The target was a carrier domain-containing protein from Actinomycetes.

Target sequence: MSAESTTREQIASVTAEYLATELKISADGISGADALRDLPGADSMKLLRVVSKLERQWDVEFEDEAIFAVKTVDELVALVEKSVGGDLAKS

Starting nanobody, numbered sequentially along the chain: QLQLVESGGGLVQAGGSMRLSCAASGSIIGAIMGWHRQAPGKQRELVAAINDAGTAYDDSVKGRFTISRDNTKNTVYLQMNSLKVEDTAVYYCARYERGVLYAANYWGQGTQVTVSS

Modelled complex:
Amino acid sequence: MSAESTTREQIASVTAEYLATELKISADGISGADALRDLPGADSMKLLRVVSKLERQWDVEFEDEAIFAVKTVDELVALVEKSVGGDLAKS
Amino acid sequence: QLQLVESGGGLVQAGGSMRLSCAASGSIIGAIMGWHRQAPGKQRELVAAINDAGTAYDDSVKGRFTISRDNTKNTVYLQMNSLKVEDTAVYYCARYERGVLYAANYWGQGTQVTVSS
Repeated sequence: MSAESTTREQIASVTAEYLATELKISADGISGADALRDLPGADSMKLLRVVSKLERQWDVEFEDEAIFAVKTVDELVALVEKSVGGDLAKS
Repeated sequence: QLQLVESGGGLVQAGGSMRLSCAASGSIIGAIMGWHRQAPGKQRELVAAINDAGTAYDDSVKGRFTISRDNTKNTVYLQMNSLKVEDTAVYYCARYERGVLYAANYWGQGTQVTVSS
């Protein structure tokens, strides 16, 4: 059975991997509803680096106000999705 | 209102060293401060950041660049060693606003670093 991977699903997978790597936790233990600051091992410097890696992954630059509003893993995924989709829409 | 002023940029040969400074008009105690760079045709990227608890570096500069600060002078430094042509960029100092994720809301005007072969 073939499963189609959506852009959102791809973004969510990469986001979880970057969080897991930086925080030294299992990606399987990360839920979209999790508050970023409550993830085991989270601190401001590690989360800053996750954001930087996400920007590099898709060659986007997140707006500061949008980053400030993000609280959960799902909201971070949504920010990436919006930024990637905005670039594609402008072509 | 907080102002950030970078200095120390210029022309340097590959393999050389350079030290950048960022003077803040107010206290940097308790803040995340960082350096970003933007090369021609590329987006701005995080190079290094520092807070009370430690430092973080982009993988491309680890072992070559060192971020530091002097809280009494409200100044952040970036010591750049073993410079490469690909380090050529405008370097920006940033101060991050506190939230769940920190975002850089205060930026300097930038200082040009040019590494020649």

All structures were computed models of the target with its binder, and the binding outcomes drawn from them were predictions, not measurements.

The first step combined R98I and Y102P in the binder's CDR3, and predicted affinity rose sharply. Proline kept the tyrosine's contact with target S44 and added target L48, while position 98 stayed peripheral, grazing target S44 instead of F68. Elsewhere, binder A56 met target R49 and binder V100 met target L36, although a hydrogen bond and a salt bridge to R49 were lost. Proline may have stiffened the loop against the target helix, but neither mutation was tested alone. Both entered the baseline, the best design so far, on which each next step was built and judged.

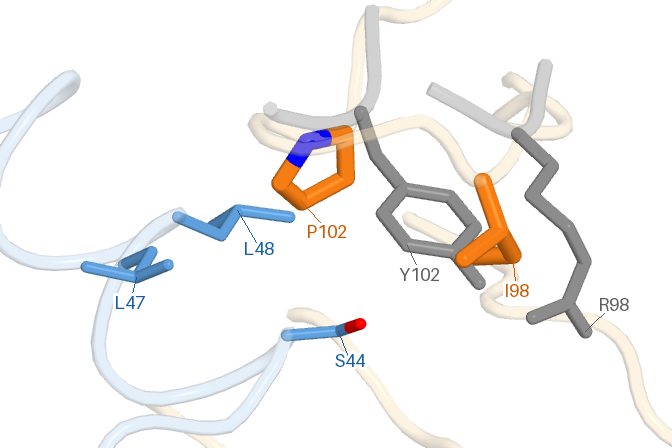
Y102P and R98I are shown near target S44, L47 and L48, with old side chains in gray, new ones in orange and target residues in blue. Here and below, any dashes link polar atoms that lie close in one sampled model; a bond that most other predictions lack is treated as absent in the text.

With L101M and A104R in CDR3, predicted affinity fell. Binder L101 had sat in a hydrophobic cluster of target L36, L47, V51, I67 and V70, and methionine no longer engaged V51. Binder R104 formed salt bridges with target E55 and D64 and a hydrogen bond to the backbone of target F62, but binder V100 lost target L36 and binder P102 lost target S44. The new polar contacts apparently did not make up for the looser fit, and the pair was dropped.

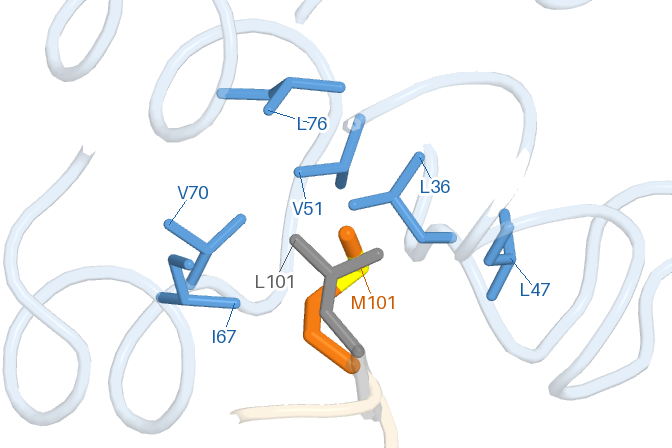
L101M is shown among target L36, L47, V51, I67, V70 and L76.

The variant carrying Y96W and P102D, both in CDR3, was expected to be a much weaker binder. Both original residues had rested against target L48, and the proline also touched target S44. The variant could not be placed reliably, so its contacts were unknown. A carboxylate beside leucine would plausibly be costly, though the larger ring at 96 may also have contributed.

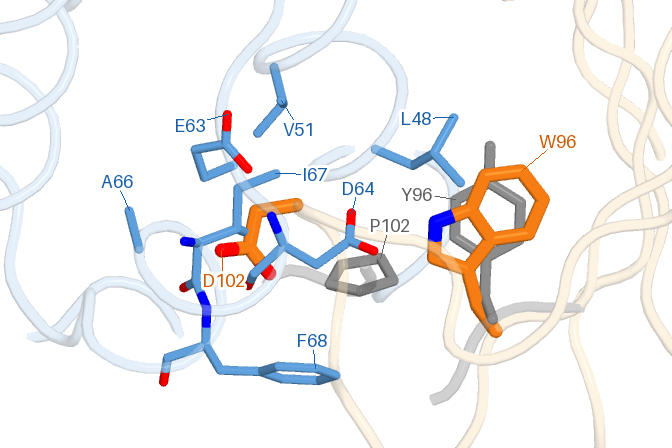
P102D and Y96W are overlaid on the baseline pose near target L48, V51, D64, I67 and F68.

Next came A56K in CDR2 and L101F in CDR3, and predicted affinity fell steeply. No dependable binding orientation emerged. In the baseline, binder A56 lay against target R49, where lysine might be repelled, and binder L101 occupied the hydrophobic cluster, where a rigid phenyl ring might not fit. The two effects could not be separated.

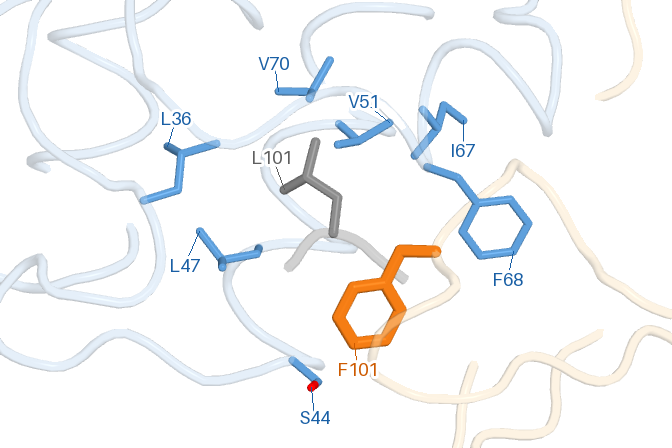
L101F is superimposed on the baseline pose among target L36, L47, V51, I67 and V70.

Pairing D58R in CDR2 with Y96I in CDR3 also lowered predicted affinity greatly. Binder D58 had formed a salt bridge with target R56, and binder Y96 had covered target L48. The variant's position was uncertain, but charge reversal beside an arginine and loss of the aromatic ring were both possible causes. The baseline stayed unchanged.

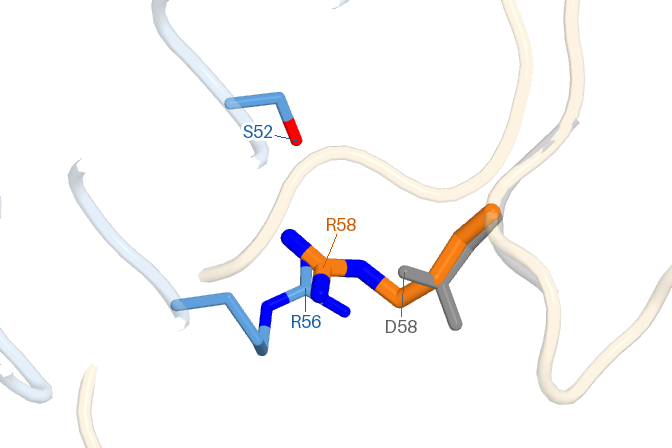
D58R is laid onto the baseline pose beside target S52 and R56.

The single CDR3 mutation E97R raised predicted affinity. Like glutamate, arginine leaned on target F68, but it also formed a salt bridge with target E65, and binder Y57 regained its backbone hydrogen bond to target R49. A positive side chain probably suited the acidic patch at target D64 and E65 better than a negative one. E97R was carried forward.

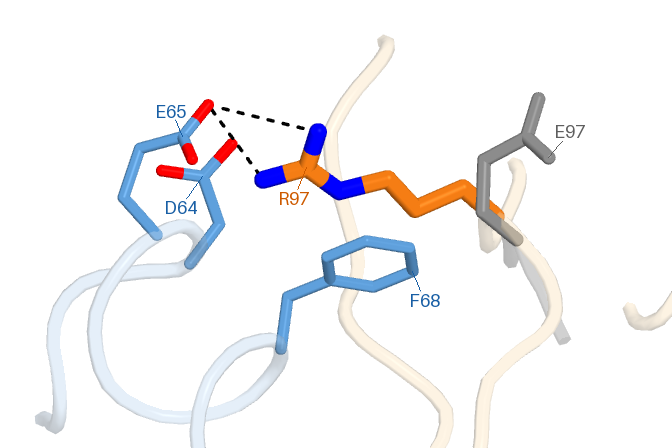
E97R is shown with target D64, E65 and F68.

I32P in CDR1 together with D58F in CDR2 gave a design expected to be a weaker binder. Binder I32 had skimmed target S44, M45 and L48, whereas proline skimmed only M45. Binder D58, by now only loosely touching target S52 and R56, gave way to a ring lying against R56. Binder N51 gained a hydrogen bond to target S44, but binder A49 lost target L48. Reduced coverage of L48 may have outweighed the gains, and neither mutation was kept.

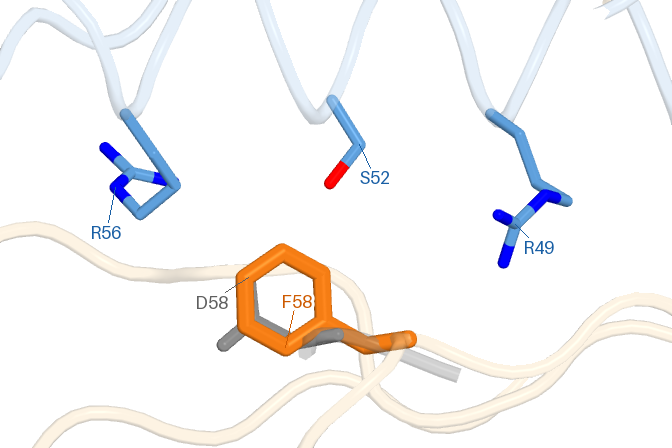
D58F is shown beside target R49, S52 and R56.

When Y96W was combined with A103F in CDR3, predicted affinity dropped markedly. Tryptophan still contacted target L48, and phenylalanine added target F68 to the alanine's contacts with target D64 and I67. Binder I32 also gained target S44. However, the salt bridges from binder R44 to target E61 and from binder R97 to target E65 disappeared, as did the contact of binder A49 with L48. The added bulk seemed to have shifted the wider interface.

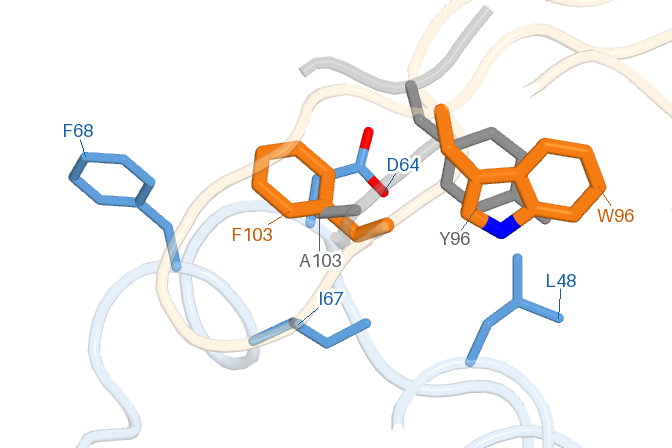
A103F and Y96W are shown with target L48, D64, I67 and F68.

Y96R alone caused a large fall in predicted affinity. The tyrosine had lain against target L48, and with arginine the complex had no well-defined arrangement. This isolated change suggested that the site preferred an uncharged ring, even though arginine had helped at neighboring position 97.

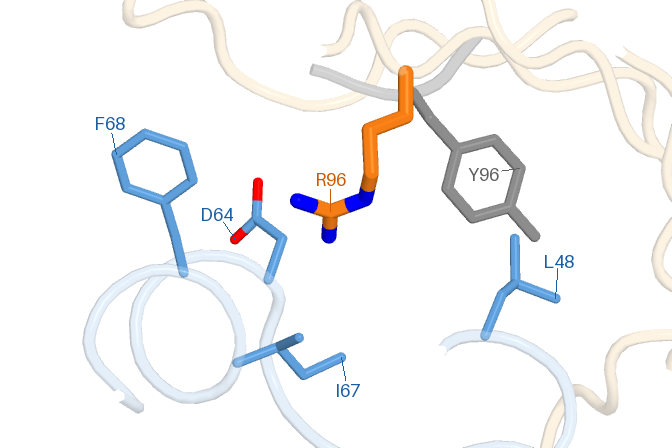
Y96R is overlaid on the baseline pose near target L48, D64, I67 and F68.

The A103M variant was expected to be a far weaker binder. Methionine retained target D64 but exchanged target I67 for F68. Binder P102 and A49 both lost target L48, with A49 meeting target M45 instead. Along with the earlier phenylalanine variant, this implied that position 103 needed a small side chain for the loop to seat closely. Alanine was retained.

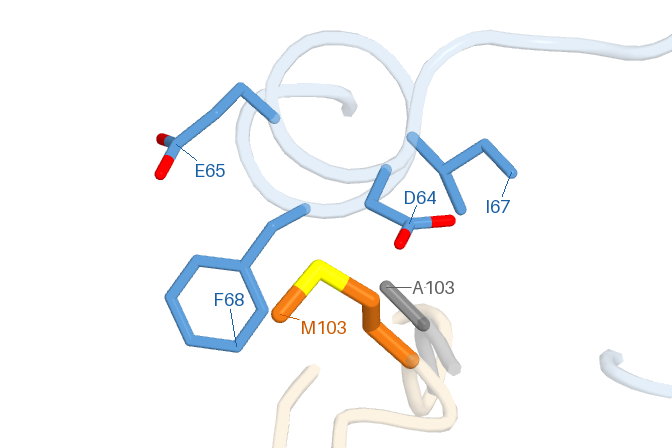
A103M is shown near target D64, E65, I67 and F68.

Predicted affinity rose with L101I in CDR3. Isoleucine touched the same target residues as leucine, namely L36, L47, V51, I67 and V70, so the contacts did not explain the gain. Its branch nearer the backbone may have matched the cluster's shape better or restrained the loop. The mutation joined the baseline.

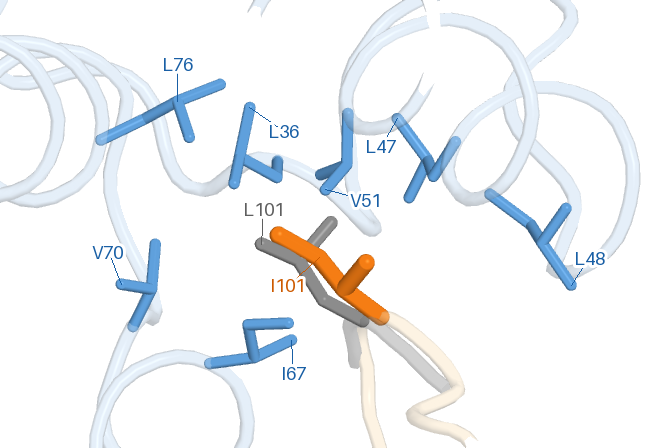
L101I is shown among target L36, L47, V51, I67 and V70.

A step combining T55V in CDR2 with Y96P in CDR3 sharply reduced predicted affinity. Binder T55 had only brushed target M45, while binder Y96 had sat against target L48, and the variant yielded no trustworthy complex. Proline removed the aromatic ring and constrained the backbone, making it the likelier cause, although an effect of T55V could not be excluded.

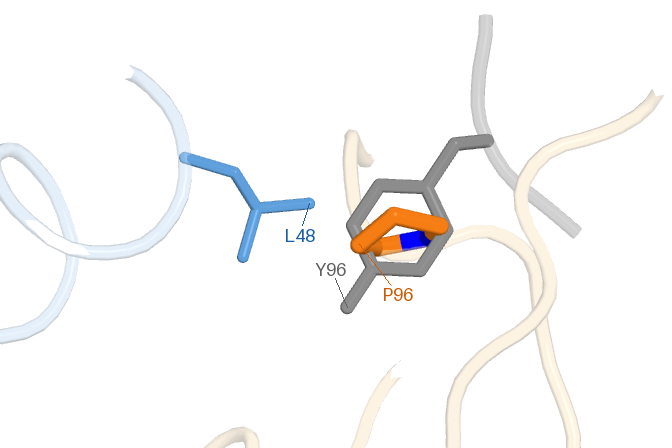
Y96P is superimposed on the baseline pose beside target L48.

With G54S in CDR2 and N105R in CDR3, the design was expected to be a stronger binder. Serine, like glycine, made only glancing contact with target M45. Arginine preserved the asparagine's contact with target D64 and added a salt bridge to it, and binder I32 settled against M45. Charge pairing at the acidic patch was the most evident explanation, but the mutations were not tested separately. Both were carried forward.

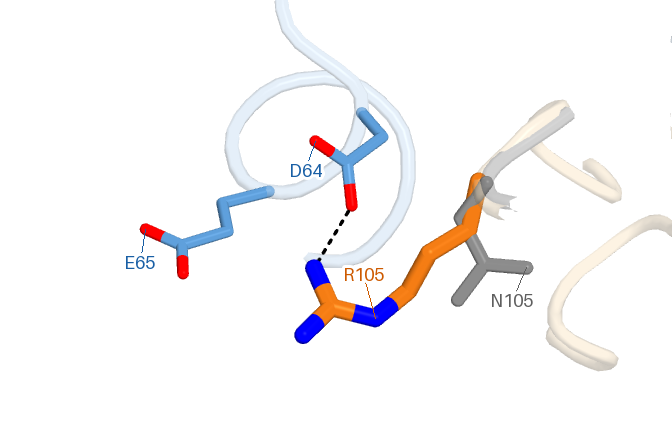
N105R is shown with target D64 and E65.

A104H in CDR3 sent predicted affinity down steeply. Alanine had scarcely reached target D64, whereas histidine pressed against it and formed a hydrogen bond, with no contacts lost elsewhere. The contacts therefore did not account for the fall. Crowding or the cost of burying polar groups was possible, and either would be consistent with the earlier variant containing A104R.

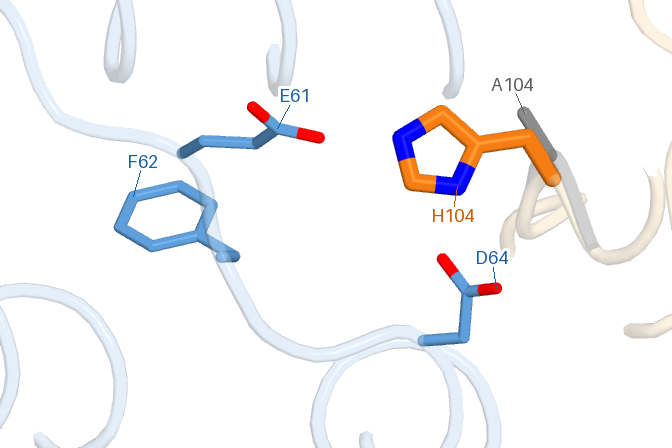
A104H is shown near target E61, F62 and D64.

Combining D58E in CDR2 with P102I in CDR3 produced a design expected to be a much weaker binder. The longer glutamate formed a salt bridge with target R56, but isoleucine kept only target L48 and lost target S44. Binder A49 moved from L48 to target M45, binder I32 lost M45, and binder R105 fitted less closely against target D64. The new salt bridge apparently could not offset these rearrangements.

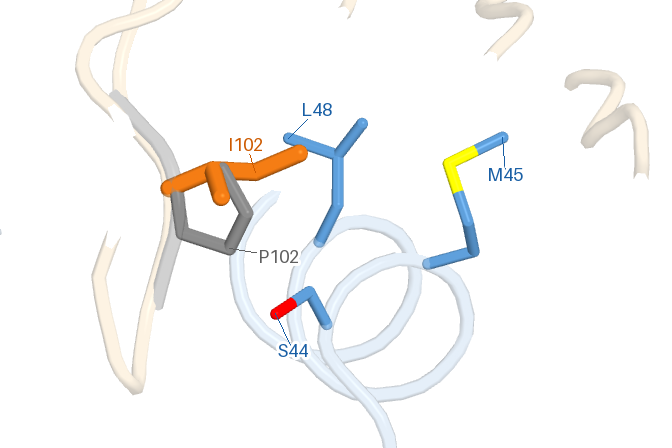
P102I is shown with target S44, M45 and L48.

A56R in CDR2 left predicted affinity essentially unchanged. Alanine had lightly touched target M45 and R49, and arginine lay against both while forming a salt bridge with target E22. Other gains included a salt bridge from binder R105 to target E65, although R105 loosened against target D64. Immobilizing a long, positive side chain beside R49 may have cancelled the benefits, and the baseline kept alanine.

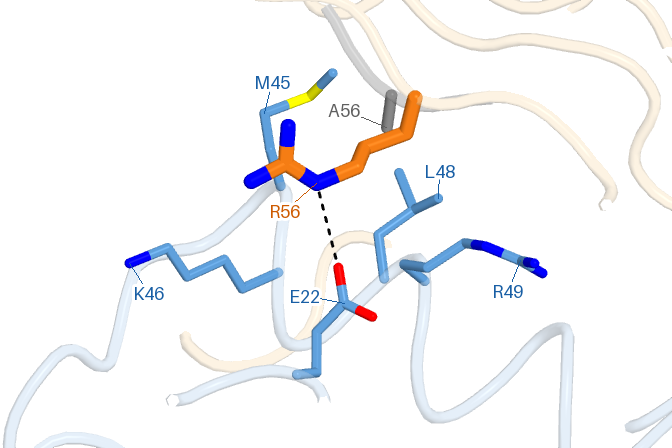
A56R is shown near target E22, M45, K46 and R49.

When P102I was made alone, predicted affinity fell sharply. Position 102 again lost target S44, binder I32 lost target M45, and binder A49 shifted from target L48 to M45. P102I was thus sufficient for a large loss without D58E. Because isoleucine is also nonpolar, proline's compact ring and backbone constraint probably mattered more than hydrophobicity alone.

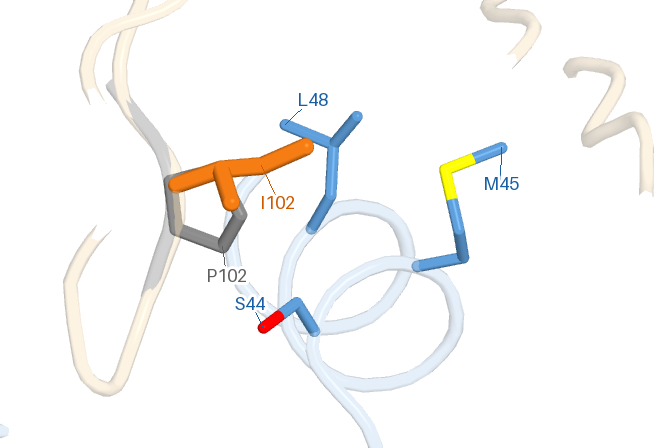
P102I is shown beside target S44, M45 and L48.

The best design carried G54S, E97R, R98I, L101I, Y102P and N105R. Its interface was modeled with confidence, and it was expected to be a far stronger binder than the starting nanobody.

Final sequence: QLQLVESGGGLVQAGGSMRLSCAASGSIIGAIMGWHRQAPGKQRELVAAINDASTAYDDSVKGRFTISRDNTKNTVYLQMNSLKVEDTAVYYCARYRIGVIPAARYWGQGTQVTVSS

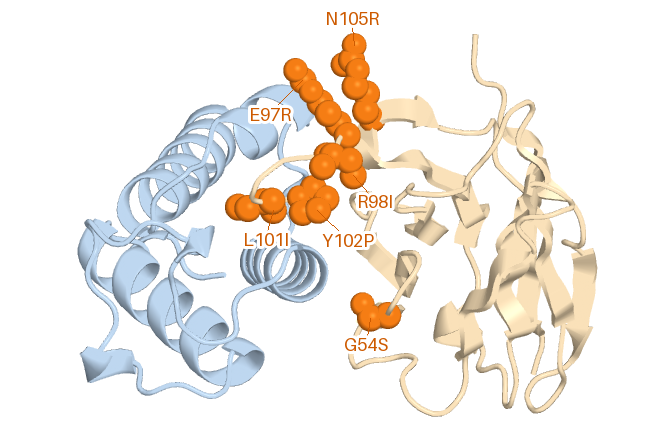
The whole final complex is shown with the target in pale blue, the binder in pale orange and side chains differing from the start as orange spheres.

Overall, the predictions favored a closely fitted, nonpolar CDR3 center flanked by positive charges. Binder position 101 did best with isoleucine in the cluster of target L36, L47, V51, I67 and V70. Proline at 102 lay against target S44 and L48, tyrosine at 96 also covered L48, and alanine was preferred at 103 and 104. Arginine suited 97 and probably 105, near target D64 and E65, although in the final model binder R97 contacted target F68 without its earlier salt bridge. Outside CDR3, binder L46 and A49 covered target L48, and framework residues R44, E45 and D59 paired with target E61, R56 and R49, respectively.

The predictions disfavored designs that replaced binder Y96 or P102 or enlarged A103 or A104. Methionine or phenylalanine at 101 and substitutions at 58 also fared poorly, but were seen only alongside other mutations. Every variant that lost the contact between binder A49 and target L48 had lower predicted affinity, and extra salt bridges or hydrogen bonds were no reliable substitute for preserving the nonpolar fit.